# Mutations in an antibody Fv modeled against an NFACT domain protein

The target was an NFACT RNA-binding domain-containing protein from a viral metagenome, and the sequence used may represent a single domain of it. The binding site spanned several strands, two loops and a short stretch of helix.

Target sequence: MSYKTEIKCIRGQNIIFYIGKCAAGNFDIIDLAEENDIWFHISNESSAHVIASIPENTDKKELKYIIKQGAILCKQHSRYKTSKQSTTIVFTKVKHVTKTTIPGTVIISEEKVVHI

Starting Fv sequence: VH: QVQLQQPGAELVKPGTSMKLSCKASGYTFTAFLMHWVKQRPGQGLEWIGMIDPTLLTTKYNENFKSKATLTVDKSSSTAYMQFSSLTSEDSAVYYCVRELVPGKKKDKLNEYWGQGTTLTVSS VL: DIVLTQSPASLAVSLGQRATISCRASESLSLKDKNYLHWYQQKPGQPPKLLIFRASKLASGIPVRFSGSGSRTDFTLTINPVEADDVATYYCHQTLQAPLTFGSGTKLEIK

The predicted pose of the binder on its target:
Amino acid sequence: MSYKTEIKCIRGQNIIFYIGKCAAGNFDIIDLAEENDIWFHISNESSAHVIASIPENTDKKELKYIIKQGAILCKQHSRYKTSKQSTTIVFTKVKHVTKTTIPGTVIISEEKVVHI
Amino acid sequence: QVQLQQPGAELVKPGTSMKLSCKASGYTFTAFLMHWVKQRPGQGLEWIGMIDPTLLTTKYNENFKSKATLTVDKSSSTAYMQFSSLTSEDSAVYYCVRELVPGKKKDKLNEYWGQGTTLTVSS
Amino acid sequence: DIVLTQSPASLAVSLGQRATISCRASESLSLKDKNYLHWYQQKPGQPPKLLIFRASKLASGIPVRFSGSGSRTDFTLTINPVEADDVATYYCHQTLQAPLTFGSGTKLEIK
């Protein structure tokens, strides 16, 4: 499988997360995502891409919990999995993620960070 | 108009460190990957590495990993390649390259190269 | 590393004729039906200029007399008709995997 699917129950709602397992998988999860889904990556180094499928009409409070869980998954699928030190996770909407001519490599904008 | 401005020539002594610059203008600096390419006189092209100016992630040709460090300064829209401990084998023309991004806008379908810096390492 | 082998190393063609340059990759450059092979032109004292990307797509501002074809490991750049402005060295380049690599080049001359 070029990507993995994980489902997390967040405040009583099941949220789907996609995790790229390789360069092709990192592109595949972008292709299956909606424009307002959230993309996650480790800051300053190569990592698996994670995408949270965001339900319609998700409010800001609910979104904050989903972002925290997506960042945790991104860390869990990285070399920092067992690190107790804070890890900086970059995130943005999928509509701000553009594929490059190099498989698995993207350019992003409107990025934000969270520390976990 | 997109421009990648590099110094034309640099002359340095062996064993020194130095930083080559590539000043970008005419486009959103963080919207494109920046690559660096080496060319010795009369010879082919050798990819050094690339940097994502937003994520600050880098990828290197293993042959250059101990030789070169790629960085950016977003506030000045400038990409840098810093050399460690130069030797005569580092004498070459060095290009910065803005990769095209297959996308919606016409200017994203173009790739731009700096004019190159001729680095001479002379003892 | 993916090795790109270009042939011929040099080529002399009459004005108005067809020039054909080959690039063979040591591994398939195809992923999800896309070929990560690109063609560049370099004139003396100038940086390389992108002609063709993803095997067959014409870069912006490049004349249609340049075309690319091929897939997987075997690729061809065609210049038809050859004009005097085409005197240059031509390189193929792959972006499928790091290290990104170039072919050794083909010099085109007018005879």

All complexes were computer models, and all binding outcomes were predicted from them rather than measured. Numbering is sequential along each chain, not by an antibody scheme, and binder residues are labeled heavy or light.

In the starting model, CDR-H3 and the light chain gathered around the target loop from Thr100 to Pro103. CDR-H2 lay against target Trp39, Asn44, Glu45 and Ile108, while CDR-L1 reached the helical target residues Ala24 and Asp28. Each mutant was built from, and compared with, the best design at that point, called the parent sequence.

## Heavy P53I

Heavy Pro53, in CDR-H2, only grazed target Ile107. With P53I, the binder was predicted to grip the target worse, and the mutation was dropped. The mutant could not be placed reliably on the target, so its contacts offered no explanation. Proline restricts the backbone, and it may have helped hold CDR-H2 in shape.

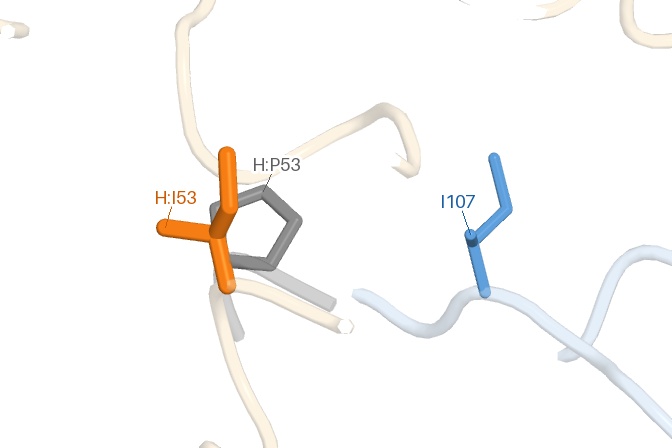
Heavy P53I is shown beside target Ile107, with the old side chain in gray, the new one in orange and the target residue in blue. Dashes in these pictures mark polar contacts in a single prediction; the description keeps to bonds found in a majority of the models.

## Light T95M

Light Thr95, in CDR-L3, formed a hydrogen bond to the backbone of target Thr101. The T95M variant was expected to be better able to bind the target, and it became the parent sequence. Methionine gave up the hydrogen bond and rested against target Ile102. Its long, flexible, nonpolar side chain probably gained more by covering the isoleucine than the polar contact had supplied.

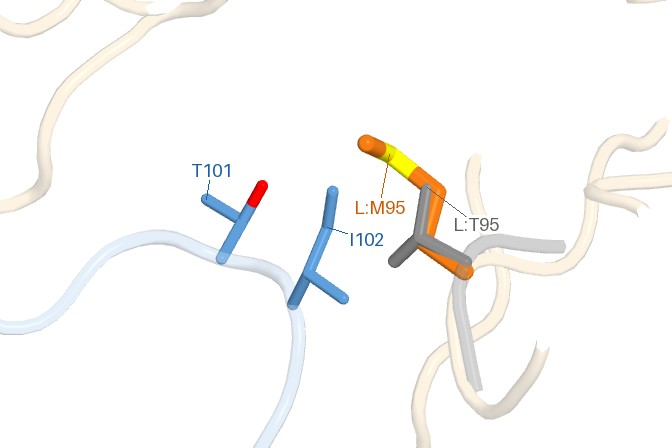
Light T95M is shown with target Thr101 and Ile102.

## Heavy A31G and D52N

Heavy Ala31 in CDR-H1 made marginal contact with target Ile107, as did heavy Asp52 in CDR-H2 with target Val106. With A31G and D52N, the modeled binder held the target more firmly, and both mutations were carried forward.

Heavy Gly31 remained at the fringe of target Ile107, whereas heavy Asn52 gained a hydrogen bond to the backbone of target Val106. An amide can donate a hydrogen bond, which a charged aspartate cannot, and it is less costly to bury. That was a plausible source of the gain, but neither mutation was tested alone.

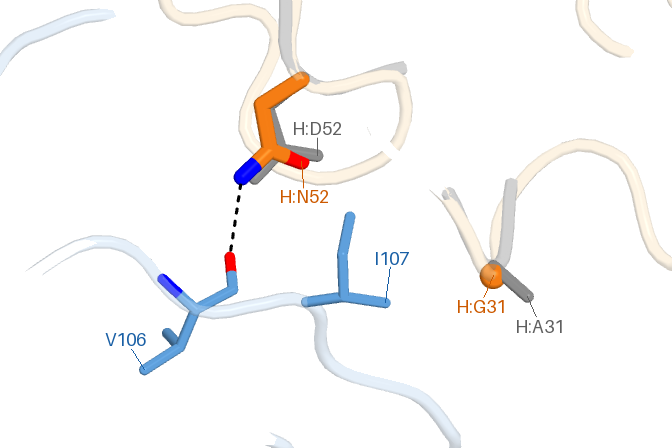
Heavy D52N and A31G are shown with target Val106 and Ile107.

## Light L100V

Light Leu100, in CDR-L3, lay against target Ile102. With L100V, the predicted grip on the target was worse, so leucine stayed. Valine scarcely reached the isoleucine, and heavy Glu99 also lost its contact with that residue. A side chain one carbon shorter apparently left this hydrophobic spot less well covered.

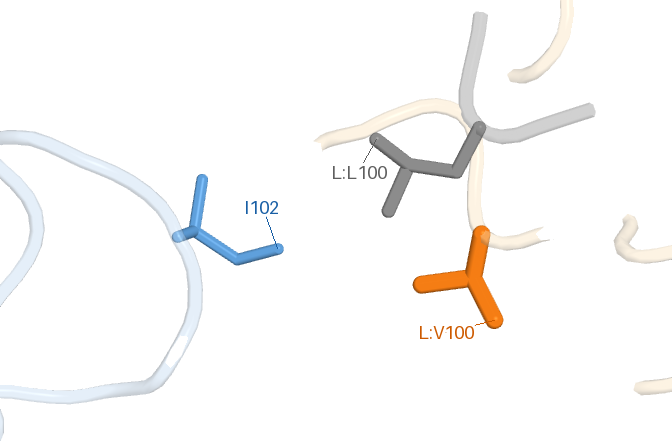
Light L100V is shown with target Ile102.

## Heavy T54V and light L96K

Heavy Thr54 in CDR-H2 sat against target Glu111, and light Leu96 in CDR-L3 brushed target Pro103. Together, T54V and L96K were predicted to leave the binder about as able to bind the target as before, and neither was kept. Heavy Val54 contacted target Ile108 instead, while light Lys96 stayed at the edge of target Pro103. Both mutations may have been neutral, or their effects may have canceled.

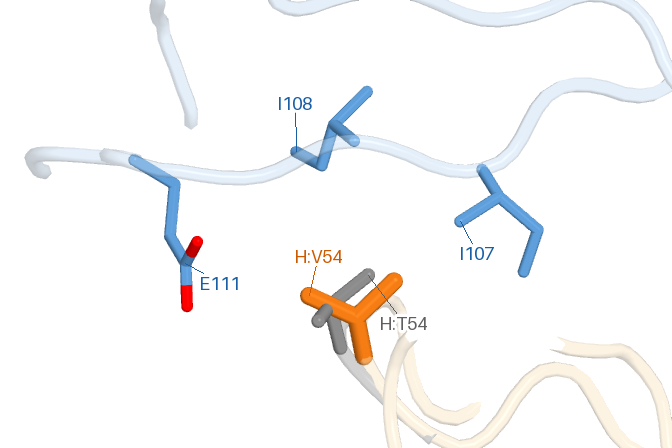
Heavy T54V is shown with target Ile107, Ile108 and Glu111.

## Heavy E99D

Heavy Glu99, in CDR-H3, hydrogen-bonded to both the backbone and the side chain of target Thr101 and leaned on target Ile102. With E99D, the binder was computed to hold the target more firmly, and this mutant became the parent sequence.

Aspartate kept the side-chain hydrogen bond and settled against target Thr101. The backbone bond and the isoleucine contact disappeared, as did the packing of light Tyr36 against the threonine, so the contacts alone did not explain the gain. The shorter acid may have fitted the space with less strain or less loss of flexibility.

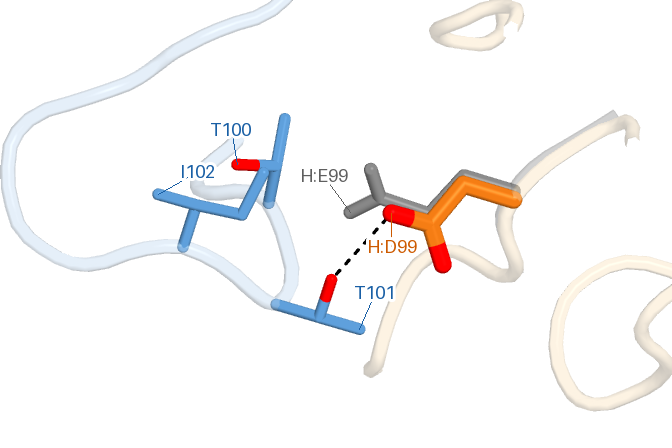
Heavy E99D is shown with target Thr100, Thr101 and Ile102.

## Heavy F32H and L55F

Heavy Phe32 in CDR-H1 hardly met target Ile107. Heavy Leu55 in CDR-H2 nestled among target Trp39, His41, Val90 and Ile108 and shared a backbone-to-backbone hydrogen bond with target Asn44. With F32H and L55F, the modeled binder gripped the target worse, and the pair was discarded.

Heavy His32 remained peripheral. Heavy Phe55 retained only the contacts with target Trp39 and Ile108, and the backbone bond was gone. The rigid ring may have been too bulky to sit where leucine had, although a cost from F32H could not be excluded.

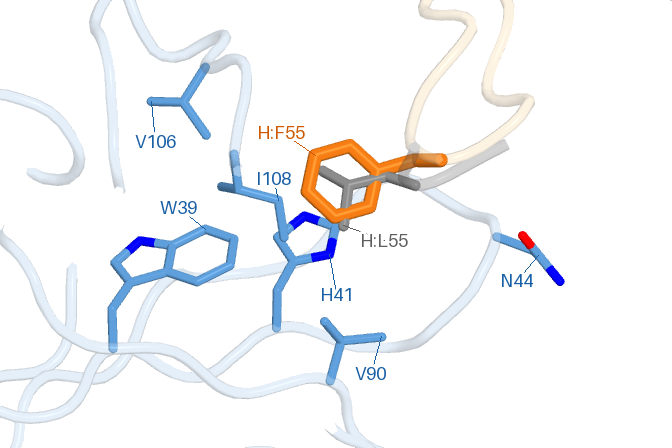
Heavy L55F is shown with target Trp39, His41, Asn44, Val90, Val106 and Ile108.

## Heavy T54S

In the current parent sequence, heavy Thr54 made only glancing contact with target Ile108 and Glu111. The T54S variant was predicted to be better able to bind the target and was adopted. Serine fitted against target Ile107 and Ile108 and hydrogen-bonded to the backbone of the latter, although heavy Leu55 lost contact with target Val90. Removing threonine's methyl group probably let the residue approach the strand closely enough to bond. The valine tried earlier kept the branched shape and had no hydroxyl to offer.

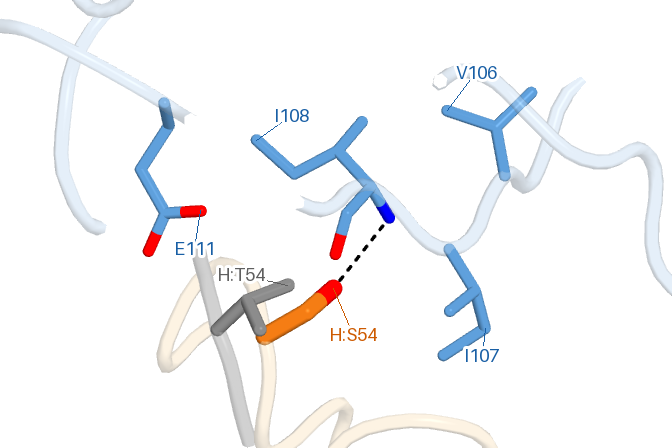
Heavy T54S is shown with target Val106, Ile107, Ile108 and Glu111.

## Heavy P102L

Heavy Pro102, in CDR-H3, rested on target Thr100 and Thr101. With P102L, the binder was expected to hold the target less firmly, and proline was retained. Leucine touched both threonines and added packing and a backbone-to-backbone hydrogen bond with target Lys99. Heavy Val101 gained contact with target Thr98, while heavy Asp99 stopped packing against target Thr101. The added contacts may not have repaid the loss of proline's rigidity and a looser fit around that threonine.

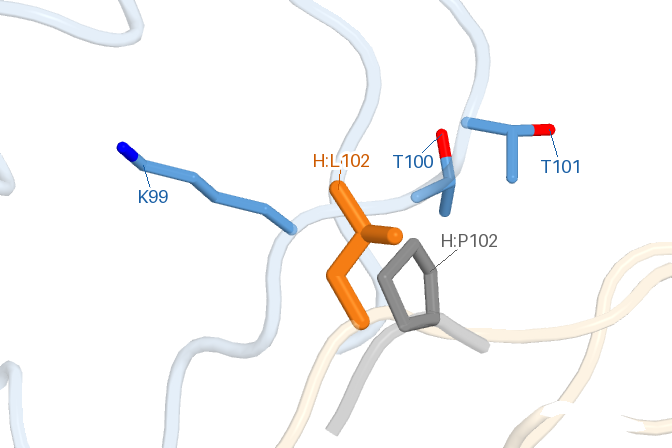
Heavy P102L is shown with target Lys99, Thr100 and Thr101.

## Light A59L

Light Ala59, in CDR-L2, had no consistent contact with the target. With A59L, the binder was predicted to grip the target better, and the mutation entered the parent sequence. Leucine made no steady contact either, but the framework residue light Phe53 now lay against target Thr101. The benefit was presumably indirect, perhaps arising from altered packing within the Fv, and the contacts did not show how it came about.

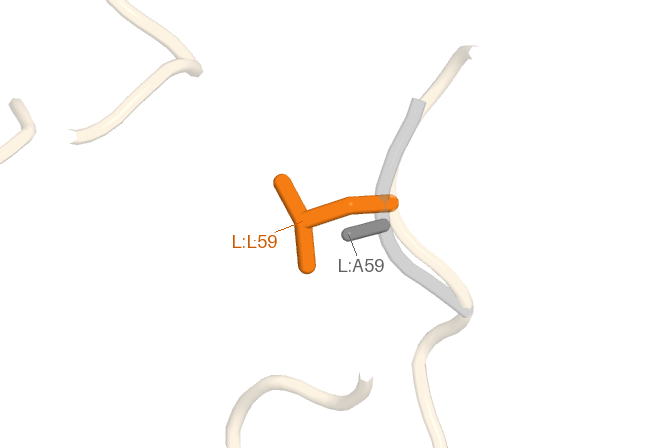
Light A59L is shown with no target residue close enough to be drawn.

## Heavy P102L

P102L was next made in the parent sequence carrying light Leu59, where heavy Pro102 still contacted target Thr100 and Thr101. The variant was computed to be less able to bind the target and was again set aside. The contacts with target Lys99 returned, as did that between heavy Val101 and target Thr98, but this time leucine itself did not pack against target Thr101. Both backgrounds thus lost some packing at that threonine, suggesting that it mattered more than extra reach along the adjoining strand.

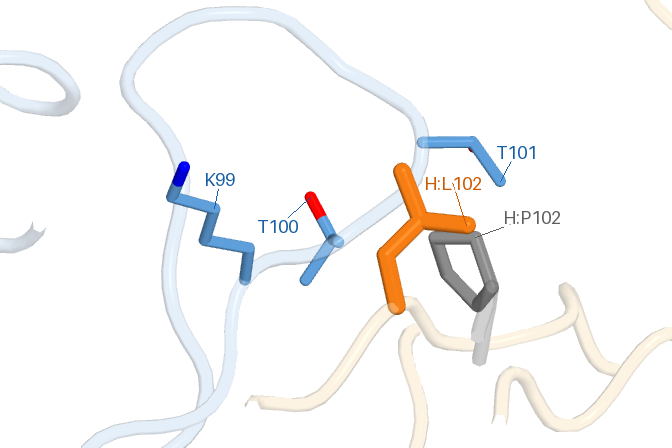
Heavy P102L is shown beside target Lys99, Thr100 and Thr101.

## Light M95T

M95T restored the starting residue in place of light Met95, which covered target Ile102. With this reversion, the modeled binder held the target less firmly, so methionine stayed. Threonine only skimmed target Thr101, Ile102 and Pro103 and did not recover its original hydrogen bond. This supported the inference that the position benefited from a long nonpolar side chain.

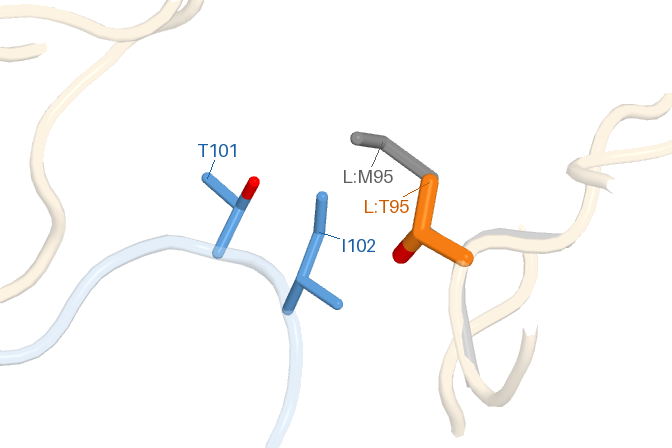
Light M95T is shown with target Thr101 and Ile102.

## Heavy L33Q

Heavy Leu33, in CDR-H1, bridged target Thr100, Thr105 and Ile107. With L33Q, the predicted grip on the target was far worse, and the mutation was rejected. Glutamine still touched target Thr100 and Ile107 and added a hydrogen bond to the former, but it lost target Thr105. Threonine methyl groups and an isoleucine can present a largely nonpolar surface, where the new bond probably could not offset the cost of stripping water from an amide.

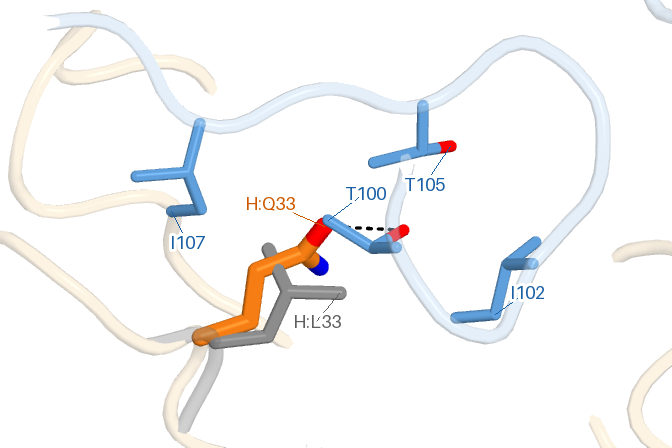
Heavy L33Q is shown with target Thr100, Ile102, Thr105 and Ile107.

## Heavy G31V and light K32N

Heavy Gly31 lay just within reach of target Ile107, and light Lys32 in CDR-L1 formed a salt bridge with target Asp28. G31V and K32N together were predicted to leave the binder much less able to bind the target, and neither was kept.

Heavy Val31 pressed against target Ile107, while light Asn32 replaced the salt bridge with a hydrogen bond. Loss of the charge pair was a likely cost, but valine could also have strained a backbone suited to glycine. The two effects were not separated.

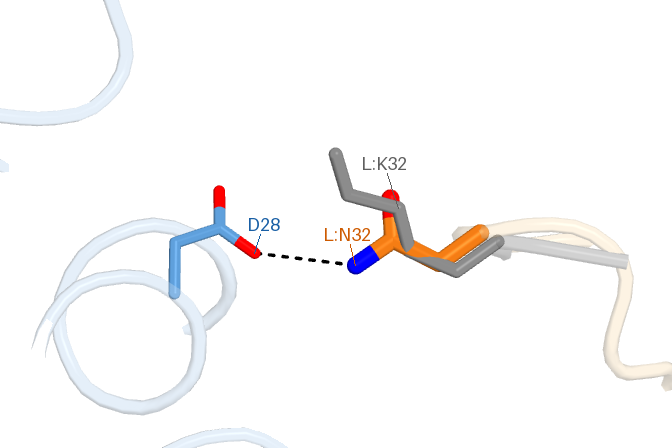
Light K32N is shown with target Asp28.

## The resulting design and the target's preferences

The best design overall was the parent sequence established by light A59L. It combined heavy A31G, D52N, T54S and E99D with light A59L and T95M. Its interface was modeled with confidence, and it was predicted to bind far better than the starting Fv.

Final Fv sequence: VH: QVQLQQPGAELVKPGTSMKLSCKASGYTFTGFLMHWVKQRPGQGLEWIGMINPSLLTTKYNENFKSKATLTVDKSSSTAYMQFSSLTSEDSAVYYCVRDLVPGKKKDKLNEYWGQGTTLTVSS VL: DIVLTQSPASLAVSLGQRATISCRASESLSLKDKNYLHWYQQKPGQPPKLLIFRASKLLSGIPVRFSGSGSRTDFTLTINPVEADDVATYYCHQMLQAPLTFGSGTKLEIK

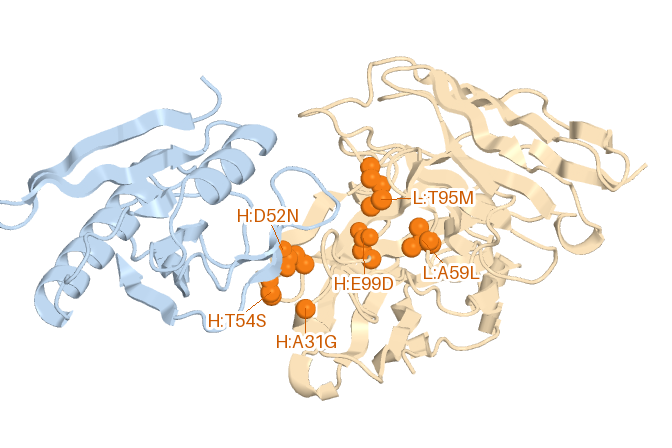
The final complex is shown with the target in pale blue, the binder in pale orange and the side chains that differ from the start as orange spheres.

The predictions favored a close fit around the target loop. Target Ile102 was best served by nonpolar side chains long enough to reach it, namely light Met95 and Leu100, alongside heavy Met50. At target Thr101, the preferred partners were a short hydrogen-bonding acid at heavy 99 and proline at heavy 102, with further packing from heavy Leu100 and light Phe53. Leucine at light 59 appeared to help indirectly.

Along the strands, the models favored leucine at heavy 33 and a small hydroxyl side chain at heavy 54. Evidence from paired mutations, and therefore less certain, also supported an amide at heavy 52 facing the target backbone, glycine at heavy 31, leucine at heavy 55 beside target Trp39, and a positive charge at light 32 opposite target Asp28.

The predictions argued against putting a polar amide at heavy 33, shortening the side chains over target Ile102, or replacing heavy Pro53 or Pro102 with larger aliphatic residues. More tentatively, they disfavored an aromatic ring at heavy 55 and loss of the salt bridge. Added contacts did not by themselves improve predicted binding, which seemed to depend more on matching each side chain's size and polarity to the surface it faced.